The target is a pyridoxamine 5'-phosphate oxidase family protein from Micrococcales.

Target sequence: MSGVPGTELADAMDGYAFAYLMTVTDAGEAHAVAVQPRLSAGVLQIDAVGSRSRGNIGAHPQVSLVWPPADFDGYSLIVNGTAQPDDQPGIIVTPTRAVLHRPHEHEGESATGCGSDCVPLSLE

Starting minibinder, 77 residues: DDEDEMTFSAPSSPMSALLKALYLVLKAQYKQLKKNGASDKEKKRFKKYAKSLFSYMGKQFGKKAAKKLFKALEKFM

In silico complex, binder last:
């Protein structure tokens, strides 16, 4: 069992107003919707989504969330995770990866795959 | 036209379909940026931001698909 979940993620989320929830339909098509996730006990709770988003996570539970920065030079918060239904119309997302990412001066190959402007967050 | 949705001719894996969702998000953000009367400088910053997101997520979900989708977004801009 991992340790205390999501402290770094919770701290990062305080700087953002909303996220885009990115899902895939059963036909493999893209879908995105603005949501306001809350972190509780290591999982992200989204109180209400439409029936399309709920259907999509049933077919393809792998999802991504992107909180956009206020300034495009700033950090995006990016979370990959596995989604499941919660009490209707809600869903929960169990994070599998979380990073803060911003553009850097040298586009493309920098020092690493995540580069100097990519900060992985501990989910533990 | 490819600009309406993620109709890039071939079925994609669920992983690469998440890159198509990023395209939808960025397209919507750019539309709002234009509606708000953003300066050329802010549009250039947005382009750099969009490219960096595709680069990051492309490493996880498919680099060729990410480059293709960024080029499609760039043509929209």
């Amino acid at each position: 069992m991992s340790g205390v979940p999501g402290t770094e993620l919770a701290d990062a989320m305080d700087g953002y107003a909303f996220a885009y929830l990115m899902t895939v339909t059963d036909a493999g098509e893209a879908h995105a919707v603005a949501v306001q996730p809350r972190l509780s006990a290591g999982v992200l709770q989204i109180d209400a989504v439409g029936s399309r988003s709920r259907g999509n996570i049933g077919a393809h539970p792998q999802v991504s969330l992107v909180w956009p920065p206020a300034d495009f030079d700033g950090y995006s918060l990016i979370v990959n995770g596995t989604a499941q239904p919660d009490d209707q119309p809600g869903i929960i997302v169990t994070p599998t990866r979380a990073v803060l990412h911003r553009p850097h001066e040298h586009e493309g190959e920098s020092a690493t795959g995540c580069g100097s402007d990519c900060v992985p967050l501990s989910l533990e | 036209d490819d600009e309406d949705e993620m109709t890039f001719s071939a079925p994609s894996s669920p992983m690469s379909a998440l890159l198509k969702a990023l395209y939808l998000v960025l397209k919507a953000q750019y539309k709002q940026l234009k509606k708000n009367g953003a300066s050329d400088k802010e549009k250039k910053r947005f382009k750099k931001y969009a490219k960096s997101l595709f680069s990051y997520m492309g490493k996880q979900f498919g680099k060729k698909a990410a480059k293709k989708l960024f080029k499609a977004l760039e043509k929209f801009m």

All structures and outcomes here are computed predictions, not experimental measurements.

## Step 1: Met57Phe

The first replacement is in the binder's second helix, where Met57 rests against the target's Met22. With Met57Phe, interaction with the target is predicted to be favoured, and this variant becomes the working design.

Phe57 keeps that contact and also reaches the target's Val66 and Ile78. Its broad, rigid ring probably covers these hydrophobic strand residues better than the slender methionine does. Elsewhere, binder Ala17 gains contact with target Gly28, while binder Leu18 loses target Thr23.

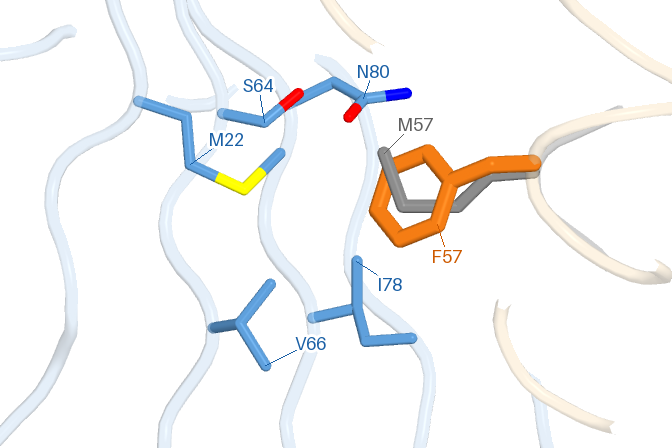
Met57Phe near target Met22, Val66 and Ile78, with the old side chain grey, the new one orange and target residues blue. Each close-up shows one of several predicted models, with close polar atoms joined by dashes; the text goes by what most predictions agree on, which may be fewer bonds.

## Step 2: Gln29Glu

In the binder's first helix, Gln29 lies against target Tyr20. Judged against the working design, the Gln29Glu variant's predicted hold is neither firmer nor looser, so glutamine stays.

Glutamate is similar in shape and still meets Tyr20, which may be why its charge is tolerated. Binder Glu5 also picks up target His31 and Val33, without evident benefit.

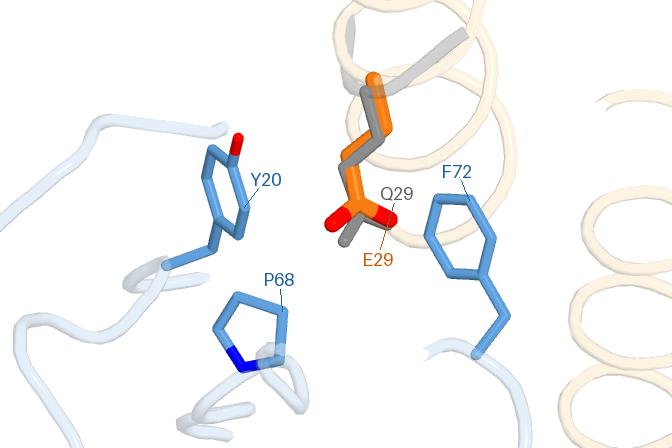
Gln29Glu with target Tyr20, Pro68 and Phe72.

## Step 3: Tyr49Asn

Tyr49, in the binder's second helix, sets its ring against the target loop residues Pro69 and Phe72. Tyr49Asn is expected to weaken binding greatly and is discarded.

Asn49 only grazes target Ser76 and Pro103, and the binder shifts its position. Proline and phenylalanine offer good surfaces for an aromatic ring, and a short, polar side chain probably cannot brace the helix against them.

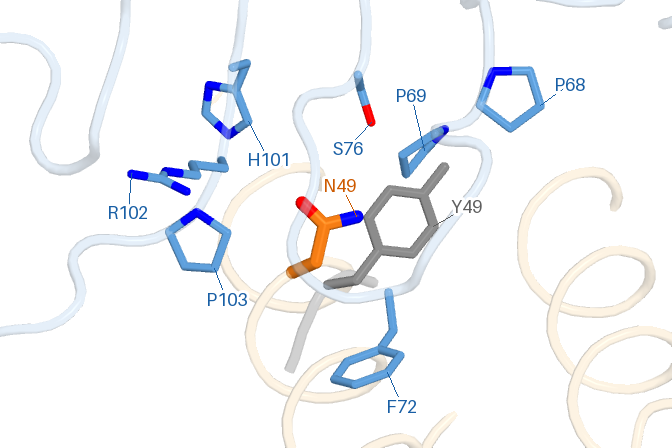
Tyr49Asn with target Pro69, Phe72, Ser76 and Pro103.

## Step 4: Leu24Ala

This replacement shortens binder Leu24, a first-helix residue touching target Ala30. With Leu24Ala, the modelled interaction is strongly disfavoured, so leucine is kept.

Ala24 has no stable contact with the target. Binder Arg45 also loses its salt bridge to target Asp71, although binder Met15 and Leu18 gain contact with target Gln62 and Thr23, respectively. Because Ala30 is so small, the binder likely has to supply the reach to close this part of the interface.

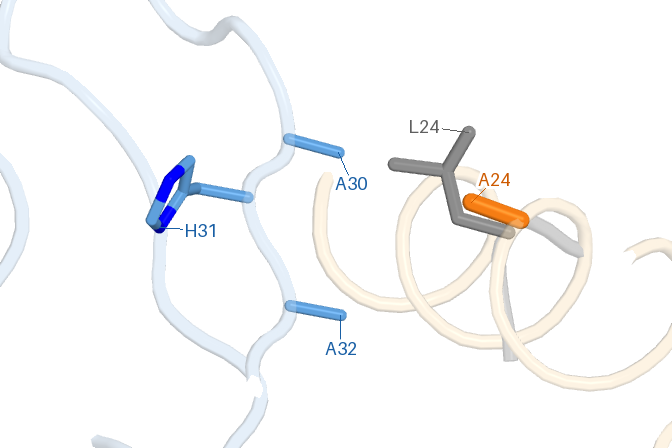
Leu24Ala with target Ala30, His31 and Ala32.

## Step 5: Leu18Met

Leu18, also in the binder's first helix, sits against target Met22 and Val24. Compared with the working design, the Leu18Met variant has a firmer predicted hold. It is carried forward, so the working design now contains both Met18 and Phe57.

Met18 retains both partners and adds target Val63. A longer, unbranched side chain may settle further into this hydrophobic surface than leucine can.

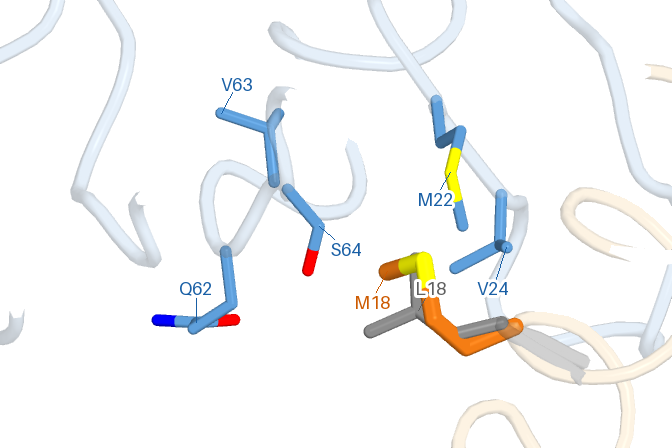
Leu18Met with target Met22, Val24 and Val63.

## Step 6: Glu5Ser

Glu5 lies in a loop near the binder's N-terminus and has no lasting target contact in the working design. Glu5Ser is expected to leave binding as is, and is not adopted.

Serine finds no steady partner either, so removing the charge probably takes little from the interface.

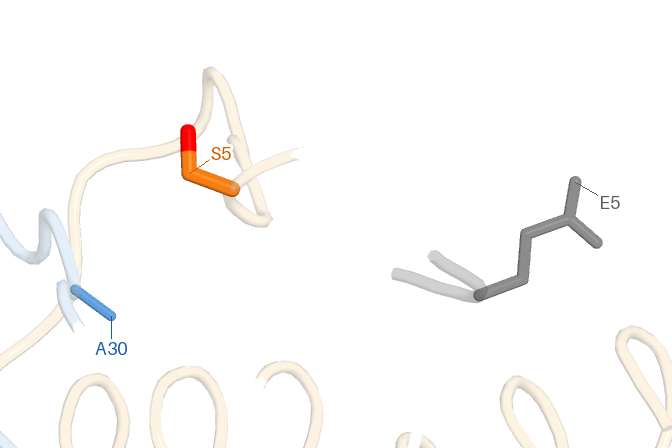
Glu5Ser near target Ala30, with the old binder overlaid on the new pose.

## Step 7: Ala10Gly

Ala10 is another binder loop residue without a consistent target partner. Under Ala10Gly, the predicted interaction is unaffected, and alanine remains.

Gly10 just brushes target Glu29. Glycine allows a more flexible backbone, but that seems to matter little at a position so loosely involved.

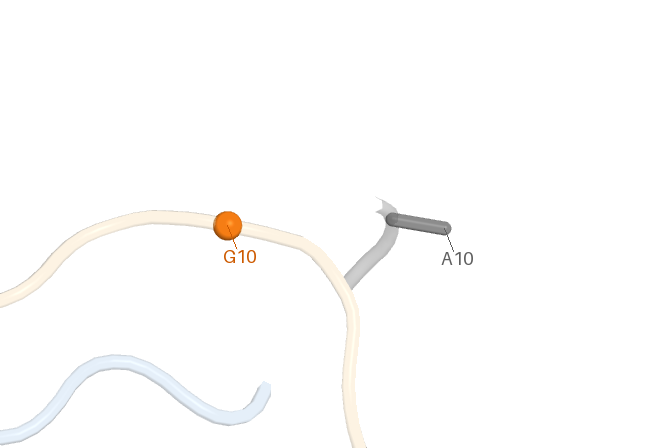
Ala10Gly with the old binder overlaid on the new pose and no target residue close enough to draw.

## Step 8: Lys48Arg

From the binder's second helix, Lys48 makes only glancing contact with target Pro103. The Lys48Arg variant's computed hold is no firmer or looser than the working design's, so it is set aside.

Arg48 does form a salt bridge with target Asp73. Charged groups must give up some contact with water to pair, and that cost may cancel the gain.

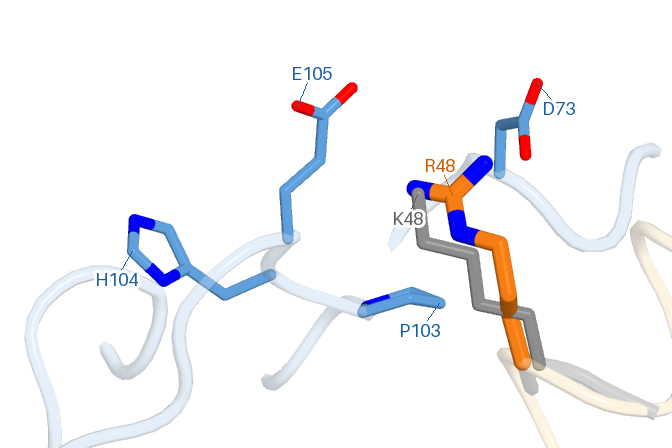
Lys48Arg with target Asp73, Pro103, His104 and Glu105.

## Step 9: Arg45Lys

Nearby, binder Arg45 forms a salt bridge with target Asp71 and leans on target Asp73. Arg45Lys is expected to leave binding unchanged, and arginine stays.

Lys45 forms salt bridges with both aspartates. Either positive side chain appears to suit this acidic loop, and the extra pairing brings no clear advantage.

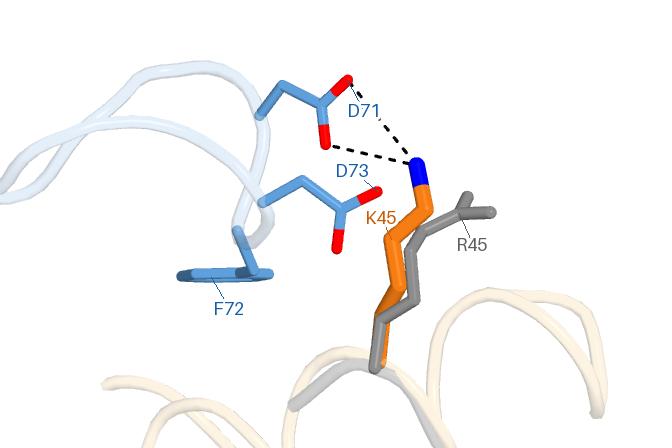
Arg45Lys with target Asp71, Phe72 and Asp73.

## Step 10: Ala21Ile

Ala21 in the binder's first helix touches target Met22. With Ala21Ile, interaction is predicted to be heavily disfavoured, and the replacement is dropped.

Ile21 reaches target Ala30, His31 and Ala32 as well as Met22. The binder's loop gains contacts too, including a backbone hydrogen bond from its Met6 to target Ala32. Along the helix, however, binder Met18 loses target Val63, binder Leu24 loses target Ala30, and binder Val25 loses target Met22. The bulky isoleucine probably acts as a wedge, lifting its neighbours from their partners.

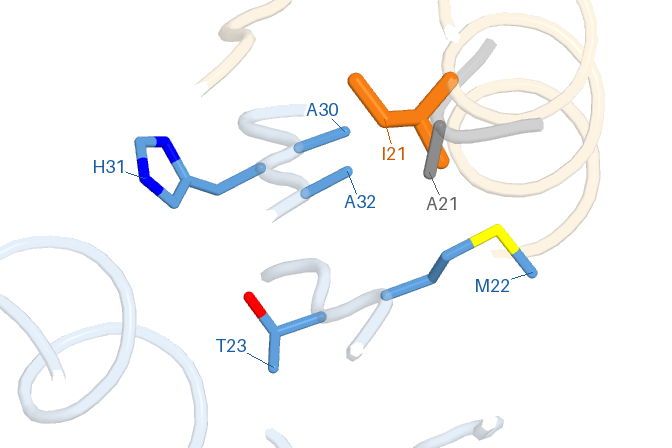
Ala21Ile with target Met22, Ala30, His31 and Ala32.

## Step 11: Pro11Ala

Back in the binder's loop, Pro11 skims target Ala27. Judged against the working design, Pro11Ala gives about the same predicted hold, so proline is retained.

Ala11 settles against target Gly28 and Glu29. These small contacts at the rim probably bury too little surface to matter.

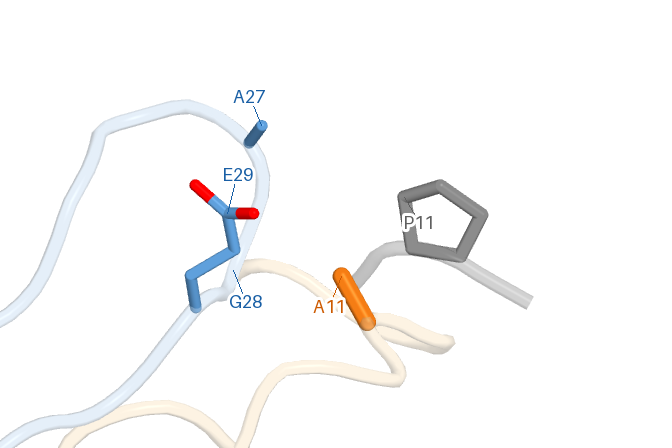
Pro11Ala with target Ala27, Gly28 and Glu29.

## Step 12: Val25Ile

Val25 in the binder's first helix contacts target Tyr20 and Met22. Val25Ile is expected to leave binding much as it is, and is not carried forward.

Ile25 keeps both contacts and adds target Ala32. There seems to be room for a slightly larger hydrophobic side chain here, but little reward for it.

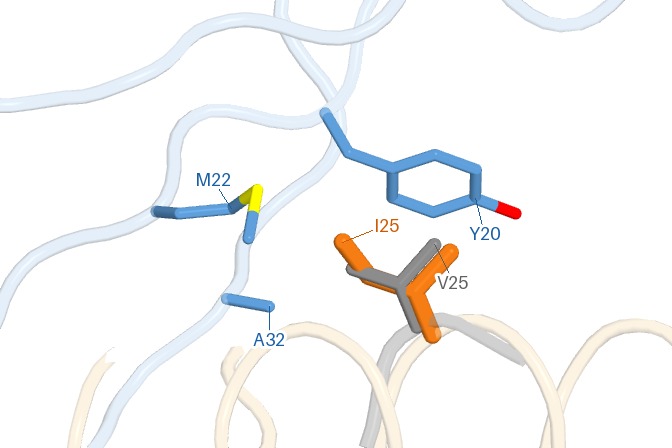
Val25Ile with target Tyr20, Met22 and Ala32.

## Step 13: Ser52Ala

Ser52 in the binder's second helix rests on target Pro103. Under Ser52Ala, the modelled interaction is unaffected, and the working design keeps serine.

Ala52 meets the same proline, suggesting that the hydroxyl group is dispensable. A backbone hydrogen bond also appears between binder Ser12 and target Ala27, with no noticeable payoff.

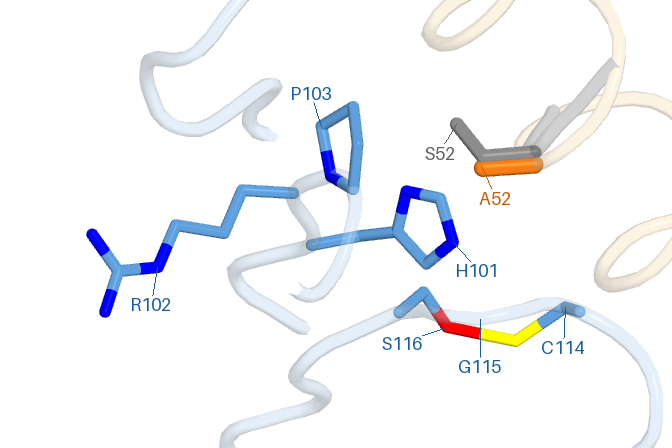
Ser52Ala with target His101, Pro103 and Cys114.

## Step 14: Gln29Glu

Gln29Glu comes up again, now in a binder carrying Met18, with Gln29 still against target Tyr20. The variant's predicted hold is neither firmer nor looser than the working design's, and it is left behind.

Glu29 preserves the Tyr20 contact. As in step 2, the tyrosine appears to accept an amide or an acid of this shape.

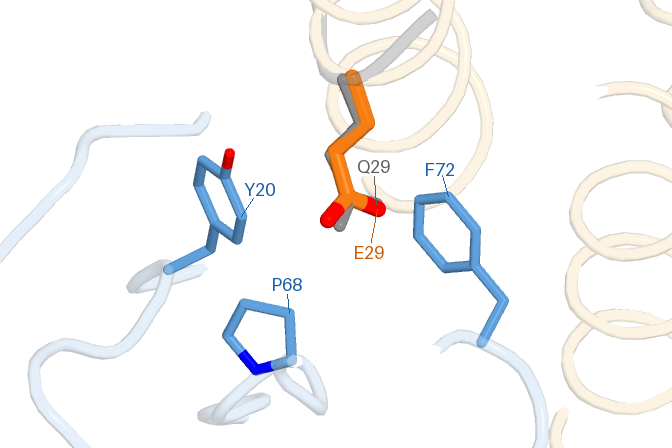
Gln29Glu beside target Tyr20, Pro68 and Phe72.

## Step 15: Leu53Glu

Leu53 in the binder's second helix has only faint contact with target Ser76, Ile78 and His101. Leu53Glu is expected to make no real difference to binding, so leucine stays.

Glu53 forms a hydrogen bond with Ser76. A charge beside a hydrophobic patch can be costly, but here the polar partner may compensate, and leucine had little contact to lose.

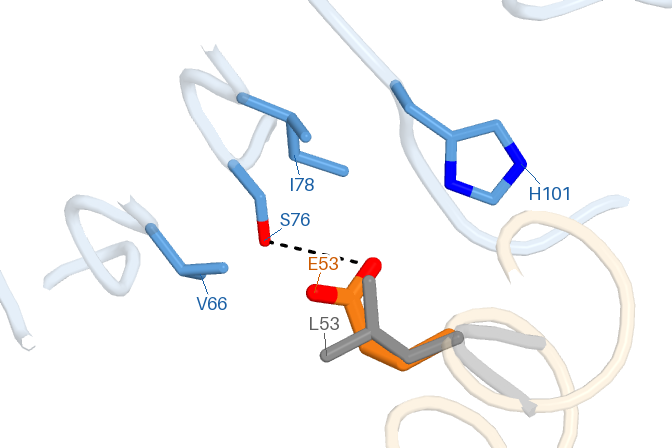
Leu53Glu with target Val66, Ser76, Ile78 and His101.

## Step 16: Lys59Glu

This replacement reverses the charge of binder Lys59, a second-helix residue with no stable target contact. With Lys59Glu, interaction is predicted to be unaffected, and lysine is kept.

Glu59 only just reaches target Gly113. Neither side chain has a charged partner on the target, which likely explains the indifference.

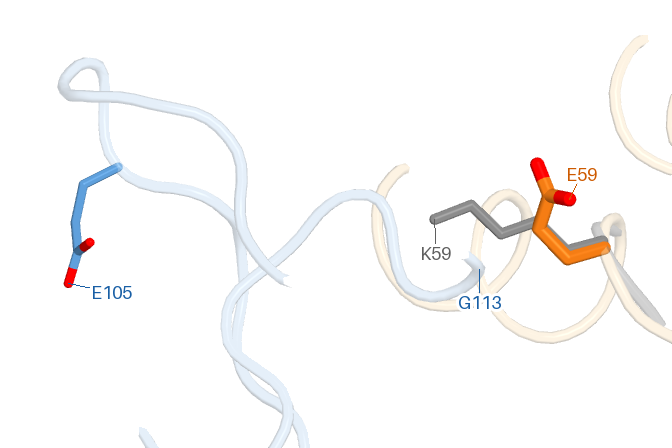
Lys59Glu with target Glu105 and Gly113.

## Step 17: Pro14Phe

Early in the binder's first helix, Pro14 touches target Asp26 and His60. Set against the working design, the Pro14Phe variant's computed hold is about equal, so proline remains.

Phe14 contacts His60 but not Asp26, and binder Arg45 loses its salt bridge to target Asp71. The larger ring seems to find no useful extra surface, and the result suggests that this salt bridge is not essential.

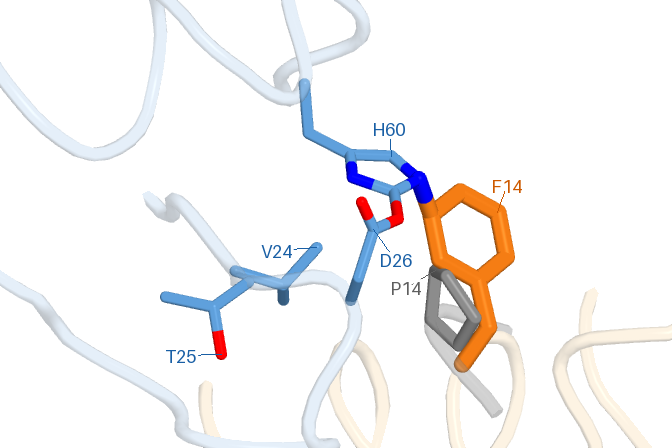
Pro14Phe with target Val24, Asp26 and His60.

## Step 18: Phe57Pro

In the working design, binder Phe57 lies across target Met22, Ser64, Val66 and Ile78. Phe57Pro is expected to weaken binding severely and is rejected.

The variant cannot be placed on the target with confidence, so its contacts are uncertain. Proline lacks the reach of both phenylalanine and methionine, and it cannot donate a helical backbone hydrogen bond. It may therefore both uncover the hydrophobic patch and distort the second helix.

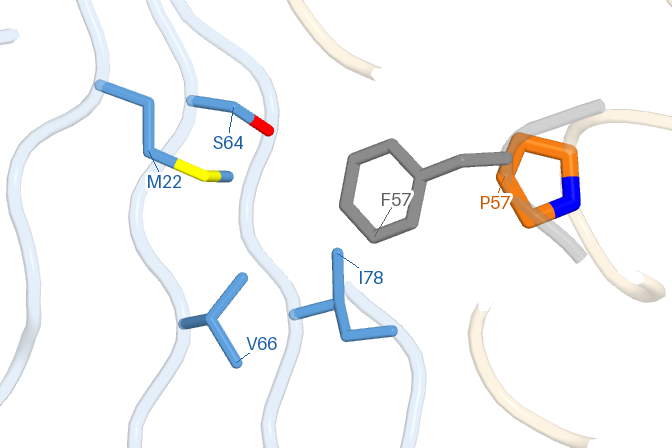
Phe57Pro with target Met22, Ser64, Val66 and Ile78.

## The design and what the target wants

The best design overall is the one from step 5, carrying Met57Phe and Leu18Met. It is predicted to bind far better than the starting design, and its interface is modelled with confidence.

Final sequence: DDEDEMTFSAPSSPMSAMLKALYLVLKAQYKQLKKNGASDKEKKRFKKYAKSLFSYFGKQFGKKAAKKLFKALEKFM

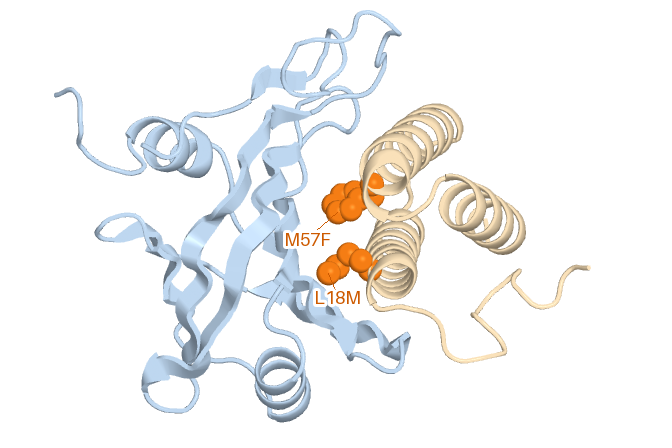
The final complex, with the target pale blue, the binder pale orange and the side chains from Leu18Met and Met57Phe as orange spheres.

The predictions favour a binder that closely covers the target's hydrophobic strand surface around Met22, Val24, Val63, Val66 and Ile78. On the binder, that means an aromatic ring at position 57 and a long, flexible hydrophobic side chain at 18. They also favour a small residue at 21, leucine's reach at 24 to meet target Ala30, and tyrosine's ring at 49 against target Pro69 and Phe72.

Other binder positions look more forgiving: valine or isoleucine at 25, glutamine or glutamate at 29, arginine or lysine at 45, serine or alanine at 52, and leucine or glutamate at 53. Neither the added salt bridges nor the loop replacements improve predicted binding.

The changes to avoid, on these predictions, are shrinking binder Leu24 or Tyr49, crowding position 21 and putting proline at 57. The favoured replacements extend hydrophobic contact across the target's strands while leaving the neighbouring helix residues seated.